Client: My target is a putative transposase from Burkholderiales, an ISRSO8 orfA-like protein, or possibly one domain of it: MSQGTRARYTLEFKLEAVRLVRAGQSVAAVAATLDVPAQSISNWLKAEQEGKLGGAGPLRPIGTTLGEGA

My starting minibinder is: SNISYKEIIKALLIQILNGPGEQINHAIRTIKKQVKKAKDKEELKEIKELIKKVIKKLSKRGKKKAEKQLREILKEIEKLIA

The predicted pose of the binder on its target:
């Protein structure tokens, strides 16, 4: 597949990685077992928390960062 | 143990079904590594069934290389269960 974008990982894969962390595994453990950079897992987790993972729903990404504790 | 190899391998199988070609190869190599670390025979049986389902989908899509590689992983799992 050509990489005109950076669609290296499917949304479903990212959601599963985030689910594993939320189920109690550390970011480091999930990254090591999936063989994915830990930074990618952290970015996906943050994006999910901000309602941005998936690219479809969030239209106000900056404001969501301030409400992280909700 | 603490790691759910079934759930890890499920994620990698999703990447095989829907991801780009280079990520399919990477996911297959990673599944092979994680299967060897999974020591619970009941979990290995569950992984085997997940892989069989994915093989059927790959066969319908004509993804013969990935299908063959997953069938080789099935043989490894059967050895580990035996």
């Amino acid at each position: 597949m050509s990489q005109g974008t950076r669609a290296r990982y499917t949304l479903e894969f990212k959601l599963e990685a985030v689910r594993l962390v939320r189920a109690g595994q550390s970011v480091a453990a999930v990254a090591a077992t999936l063989d994915v950079p830990a930074q990618s897992i952290s970015n996906w987790l943050k994006a999910e928390q901000e309602g941005k993972l998936g690219g479809a729903g969030p239209l106000r990404p900056i404001g969501t960062t301030l409400g992280e504790g909700a | 143990s603490n790691i759910s190899y079934k759930e890890i391998i499920k994620a990698l199988l999703i990447q095989i079904l829907n991801g780009p070609g280079e990520q399919i190869n990477h996911a297959i190599r990673t599944i092979k590594k994680q299967v060897k670390k999974a020591k619970d025979k009941e979990e290995l049986k569950e992984i085997k069934e997940l892989i069989k389902k994915v093989i059927k989908k790959l066969s319908k899509r004509g993804k013969k290389k990935a299908e063959k590689q997953l069938r080789e992983i099935l043989k490894e799992i059967e050895k580990l269960i035996a």

Where do they meet?

Consultant: All structures and binding effects here come from computation, with nothing measured in a laboratory. The target offers a hydrophobic patch of F13, L20 and L34, bordered by E12, E16, R19 and T33, with loop residues R8, Y9, T10 and D35 nearby. The binder's first helix lies across the patch, while its second reaches R8 and the stretch from T33 to D35.

Client: What does A11I+H26E do to the binder?

Consultant: A11, in the first helix, rests against target F13 and E16. H26, in the second, hydrogen-bonds to the side chain and backbone of target D35. Predicted affinity decreases sharply, and no reliable binding arrangement emerges. Isoleucine may crowd the patch and glutamate may repel D35, but their effects cannot be separated.

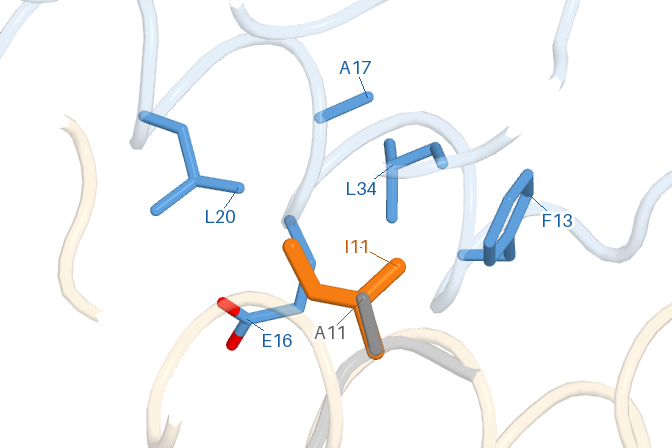
A11I overlaid on the earlier pose near target F13, E16 and L34, with the old side chain gray, the new orange and target residues blue. Here and below, any dashes link polar atoms that lie close in one sampled model; a bond that most other predictions lack is treated as absent in the text.

Client: What about N18P?

Consultant: N18, in the first helix, touches target T10 and hydrogen-bonds to E12. This candidate is expected to be a weaker binder. Its placement is uncertain, but proline cannot donate a hydrogen bond and may distort the helix.

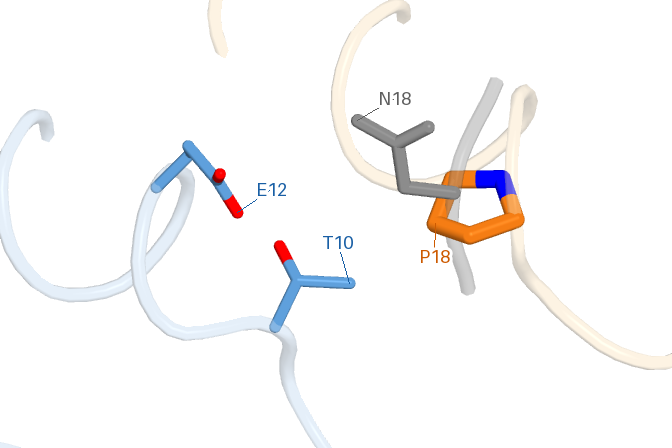
N18P beside target T10 and E12.

Client: And I8D+Q34E?

Consultant: I8, in the first helix, nestles against target L20, T33 and L34, while Q34, in the second, meets T33. There is a large decrease in predicted affinity, with no dependable pose. Burying aspartate among hydrophobic residues is a plausible cost, though Q34E may contribute.

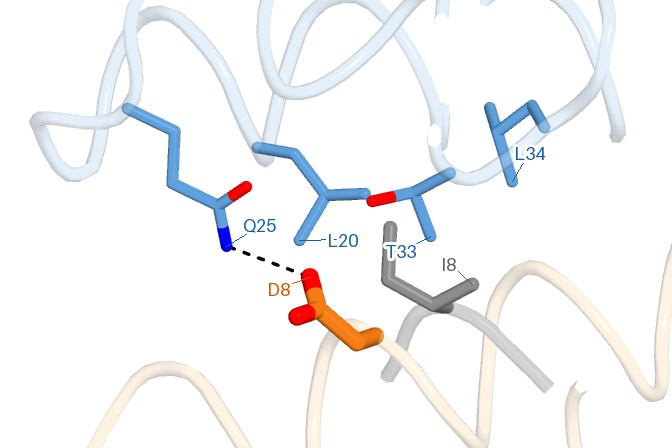
I8D among target L20, T33 and L34.

Client: How does Q34N fare alone?

Consultant: Q34 leans on target T33 without a hydrogen bond. Predicted affinity increases, making this the best design so far. N34 keeps the contact and bonds to the T33 backbone, probably because the shorter side chain positions its amide better.

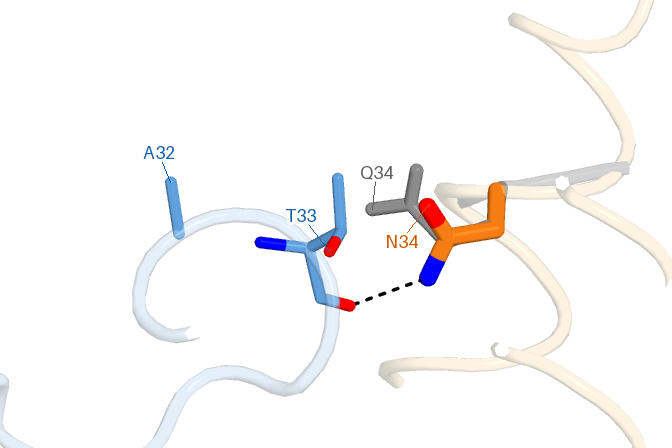
Q34N next to target A32 and T33.

Client: What if S4N+K10R is added?

Consultant: S4, in the binder's opening loop, grazes target Q25, and K10, in the first helix, sits near the similarly positive target R19. The candidate is expected to be a stronger binder, so both mutations carry forward. The backbone of N4 hydrogen-bonds to Q25, while R10 has no lasting contact. The new bond or reduced repulsion could explain the gain.

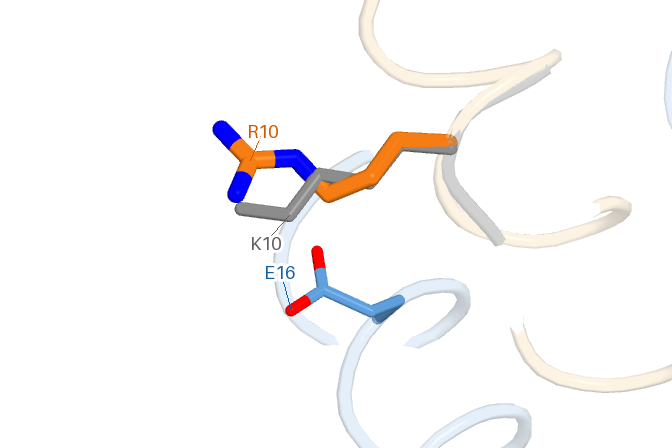
K10R with target E16.

Client: What happens with I14M?

Consultant: I14, in the first helix, lies against target E12 and E16. Predicted affinity decreases greatly. Methionine retains only E12, and binder I3, N4 and I8 each lose a contact, despite gains at L12 and R29. Branched isoleucine may fit the glutamates' carbon stems better, steadying the helix.

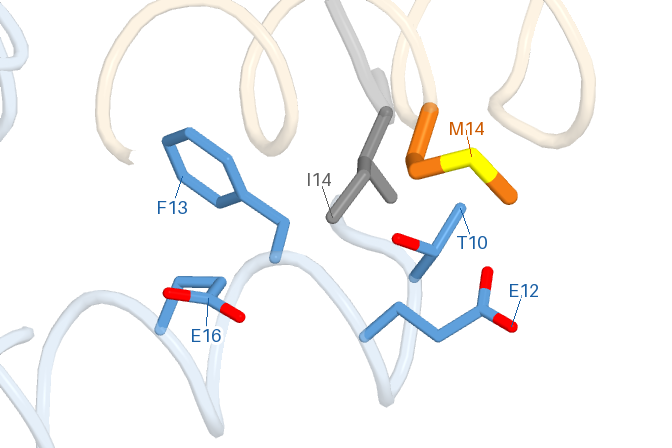
I14M near target E12, F13 and E16.

Client: And H26F?

Consultant: H26 holds target D35 through hydrogen bonds. A weaker binder is expected. Phenylalanine still touches D35 but cannot form those bonds, suggesting that a ring alone is insufficient.

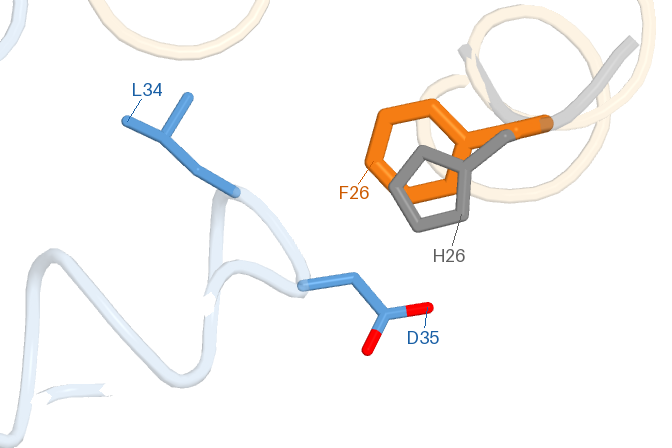
H26F beside target L34 and D35.

Client: What does Q15R do?

Consultant: Q15, in the first helix, bonds to the backbone of target R8 and T10 and to the T10 side chain, while touching Y9 and F13. Predicted affinity decreases steeply. Arginine keeps the aromatic contacts but bonds to the target L34 backbone instead. It probably cannot reproduce glutamine's fit to the loop, since an amide both donates and accepts hydrogen bonds.

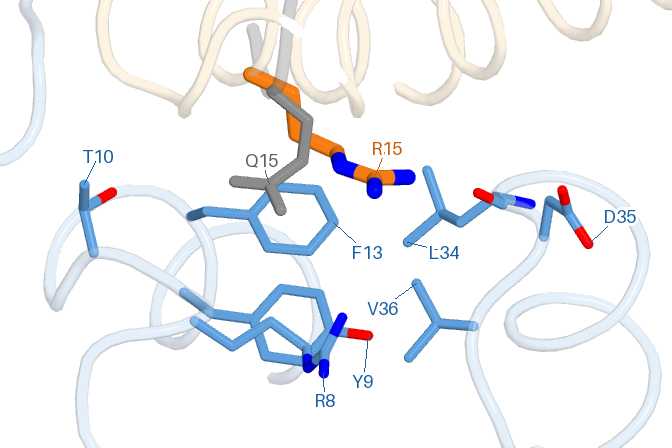
Q15R amid target R8, Y9, T10, F13 and L34.

Client: How about Q23W+H26N?

Consultant: In the second helix, Q23 contacts target R8 and H26 bonds to D35. The pair decreases predicted affinity. W23 still meets R8, but N26 has no stable partner. Losing the hold on D35 is a likely cause, although tryptophan may share responsibility.

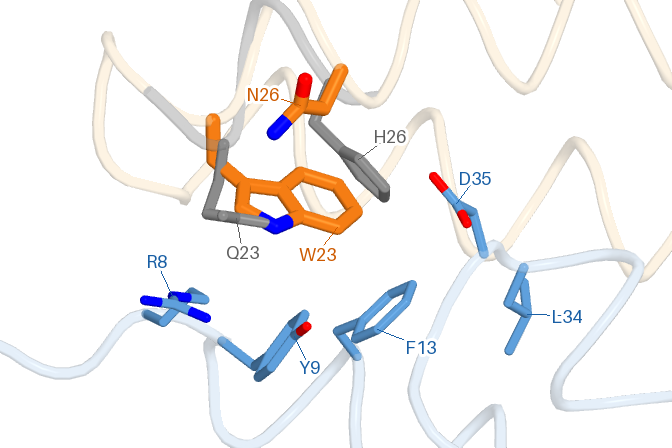
Q23W+H26N with target R8, Y9 and D35.

Client: And I14M+R29Y?

Consultant: I14 spans target E12 and E16, whereas R29, in the second helix, has no consistent contact. This is expected to be a much weaker binder. M14 again loses E16, and Y29 only brushes target D35. Given its earlier result, I14M could account for this by itself.

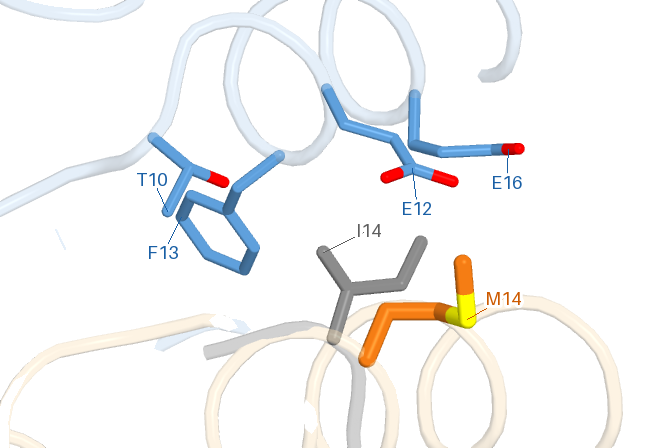
I14M alongside target E12, F13 and E16.

Client: What comes of Q15F?

Consultant: Q15 supplies the hydrogen bonds to target R8 and T10. Predicted affinity decreases substantially, and the binder cannot be placed with confidence. Phenylalanine might seem suited to target Y9 and F13, but it adds bulk and removes the amide that the loop apparently needs.

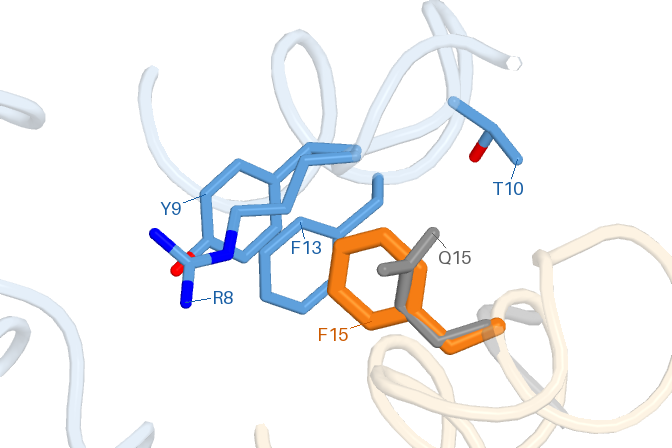
Q15F overlaid on the earlier pose by target R8, Y9, T10 and F13.

Client: What about N34L?

Consultant: Binder N34 bonds to the backbone of target T33. A far weaker binder is expected. Leucine scarcely reaches T33, the pose shifts, and binder I3, N4 and I8 lose contacts while others form. The asparagine's bond may help keep this end of the interface aligned.

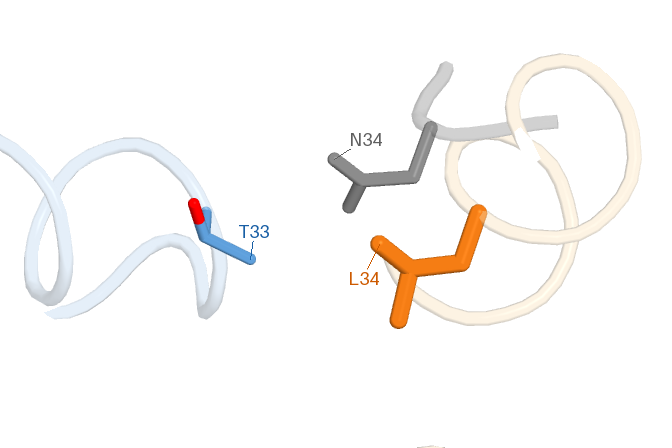
N34L beside target T33.

Client: And E7A+H26F?

Consultant: E7, in the first helix, lies near the similarly negative target E16, and H26 bonds to D35. Predicted affinity decreases sharply. A7 skims target E16 and R19, while F26 contacts Y9, F13, D35 and V36. The D35 hydrogen bonds disappear, as do those from N4 to target Q25 and from Q15 to the T10 side chain. Broader packing and less repulsion apparently do not compensate.

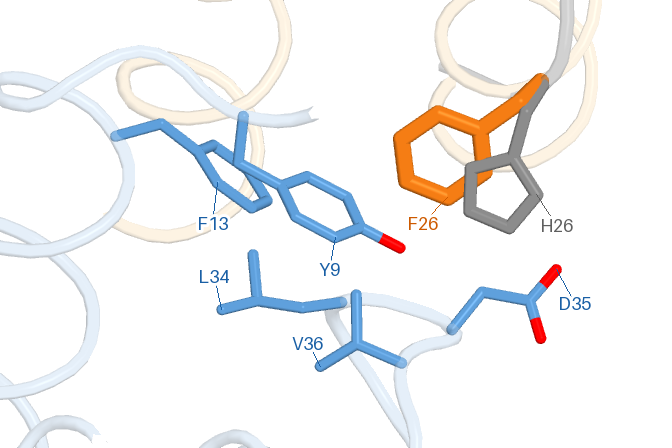
H26F among target Y9, F13, D35 and V36.

Client: How does I3R+N4S do?

Consultant: In the opening loop, I3 touches target T33 and the N4 backbone bonds to Q25. The candidate is expected to bind much more weakly. R3 finds no steady partner, S4 only grazes target E16 and R19, and the binder shifts, altering contacts at L12, Q15 and H26. This loop may help position both helices, but neither mutation is isolated.

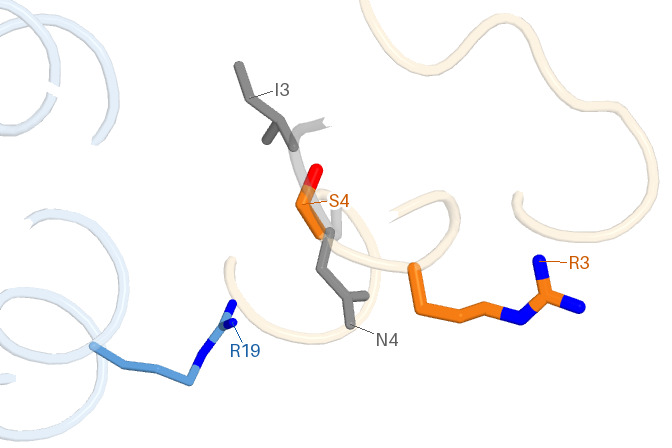
I3R+N4S near target R19, with the old binder overlaid on the new pose.

Client: What about P20F?

Consultant: P20, in the loop between the binder's helices, rests on target R8. Predicted affinity increases, and P20F joins the best design so far. F20 itself has no persistent target contact. Binder L12 gains contact with target F13, and N18 with T10 and E12, while Q15 loses Y9. The effect may be indirect, as the contacts do not clearly explain it.

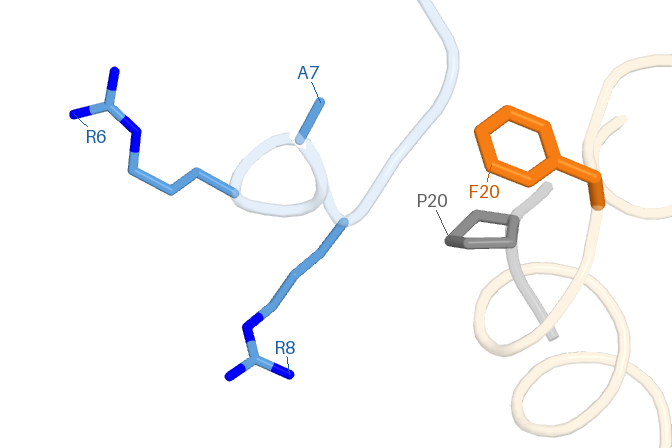
P20F near target R6, A7 and R8.

Client: And N18T?

Consultant: N18 now sits against target T10 and E12. Predicted affinity is essentially unchanged, so N18 stays. Threonine keeps both contacts and hydrogen-bonds to T10. Binder K33 gains a salt bridge to target D35 as H26 loses a bond there, so the changes may cancel.

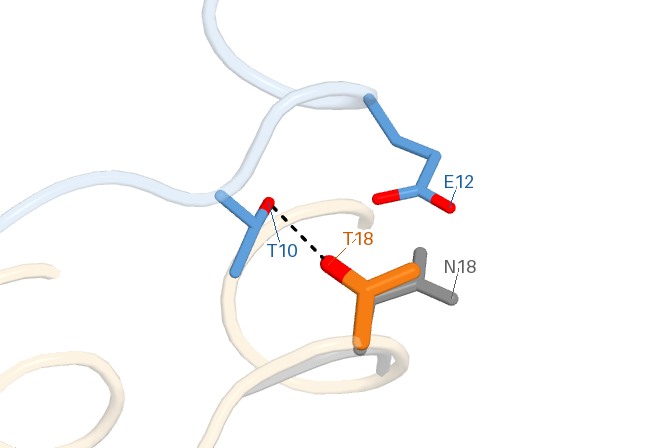
N18T beside target T10 and E12.

Client: What does R10H+L12Y do?

Consultant: In the first helix, R10 now lies near the positive target R19, and L12 contacts F13 and L34. A large decrease in affinity is predicted, without a trustworthy pose. Tyrosine may be too bulky or polar for the patch, though R10H could also matter.

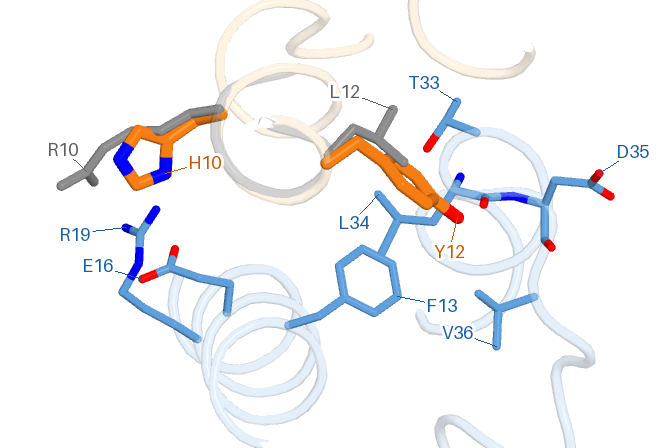
R10H+L12Y overlaid on the earlier pose near target F13, R19 and L34.

Client: How about Q15K?

Consultant: Q15 still bonds to target R8 and T10 and touches F13. This is expected to be a far weaker binder. Lysine keeps F13 but, like arginine, turns to the target L34 backbone. The pose moves, and binder I3 and I8 lose contacts. Again, glutamine's bonds to the loop seem hard to replace.

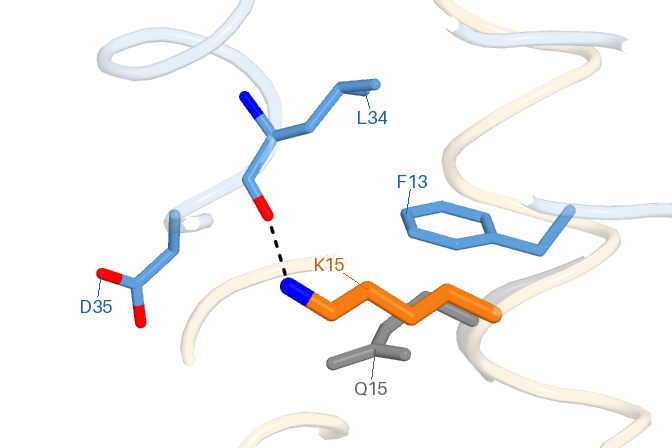
Q15K near target F13, L34 and D35, with the old binder overlaid on the new pose.

Client: And I3V+T30N?

Consultant: I3 meets target T33, while T30, in the second helix, meets L34. Predicted affinity decreases greatly. V3 makes only glancing contact with target Q25 and T33, and N30 lies against D35 instead of L34. Either mutation could loosen the packing here.

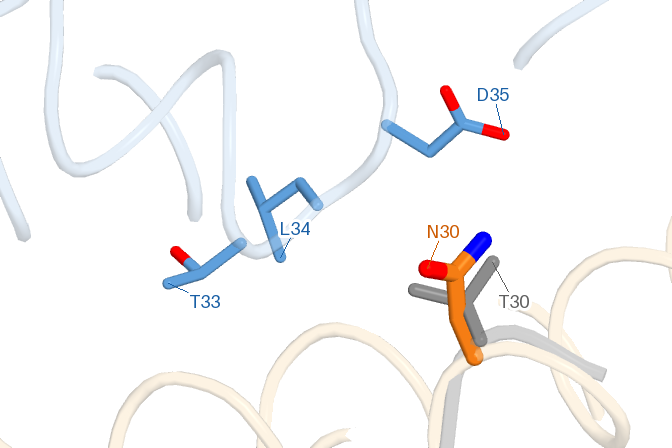
T30N beside target T33, L34 and D35.

Client: Which design is best overall?

Consultant: The one carrying S4N+K10R+P20F+Q34N, which has a confidently modelled interface and is expected to be a much stronger binder than the start: SNINYKEIIRALLIQILNGFGEQINHAIRTIKKNVKKAKDKEELKEIKELIKKVIKKLSKRGKKKAEKQLREILKEIEKLIA

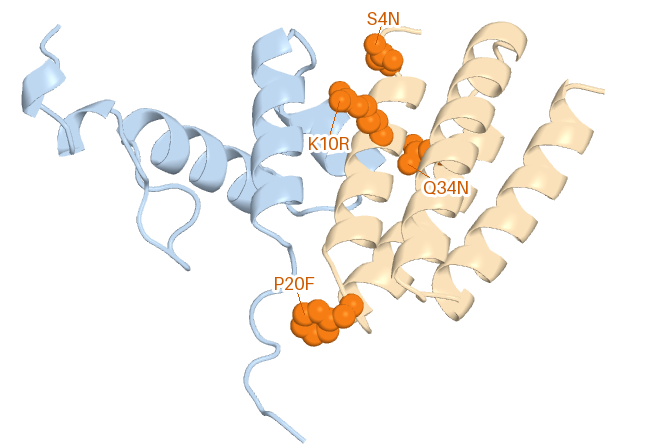
The final complex, with the target pale blue, the binder pale orange and side chains that differ from the start as orange spheres.

Client: So what does this target want from a binder?

Consultant: The predictions favor compact hydrophobic side chains surrounded by well-placed hydrogen bonds, many to the target's backbone. On the binder, that means glutamine at 15 for target R8 and T10, histidine at 26 for D35, asparagine at 34 for T33, and isoleucine at 14 against E12 and E16. Phenylalanine is favored at 20 for unclear reasons, and 18 accepts asparagine or threonine.

Binder I3, I8, A11, L12 and T30 cover target F13, T33 and L34, while N4 bonds to Q25 and E7 forms a salt bridge with R19. Keeping these is favored too, though that evidence comes from paired mutations.

The predictions argue against positive or aromatic residues at 15, methionine at 14, proline at 18, and nonpolar replacements at 26 or 34. More tentatively, they disfavor adding charge or bulk over the hydrophobic patch.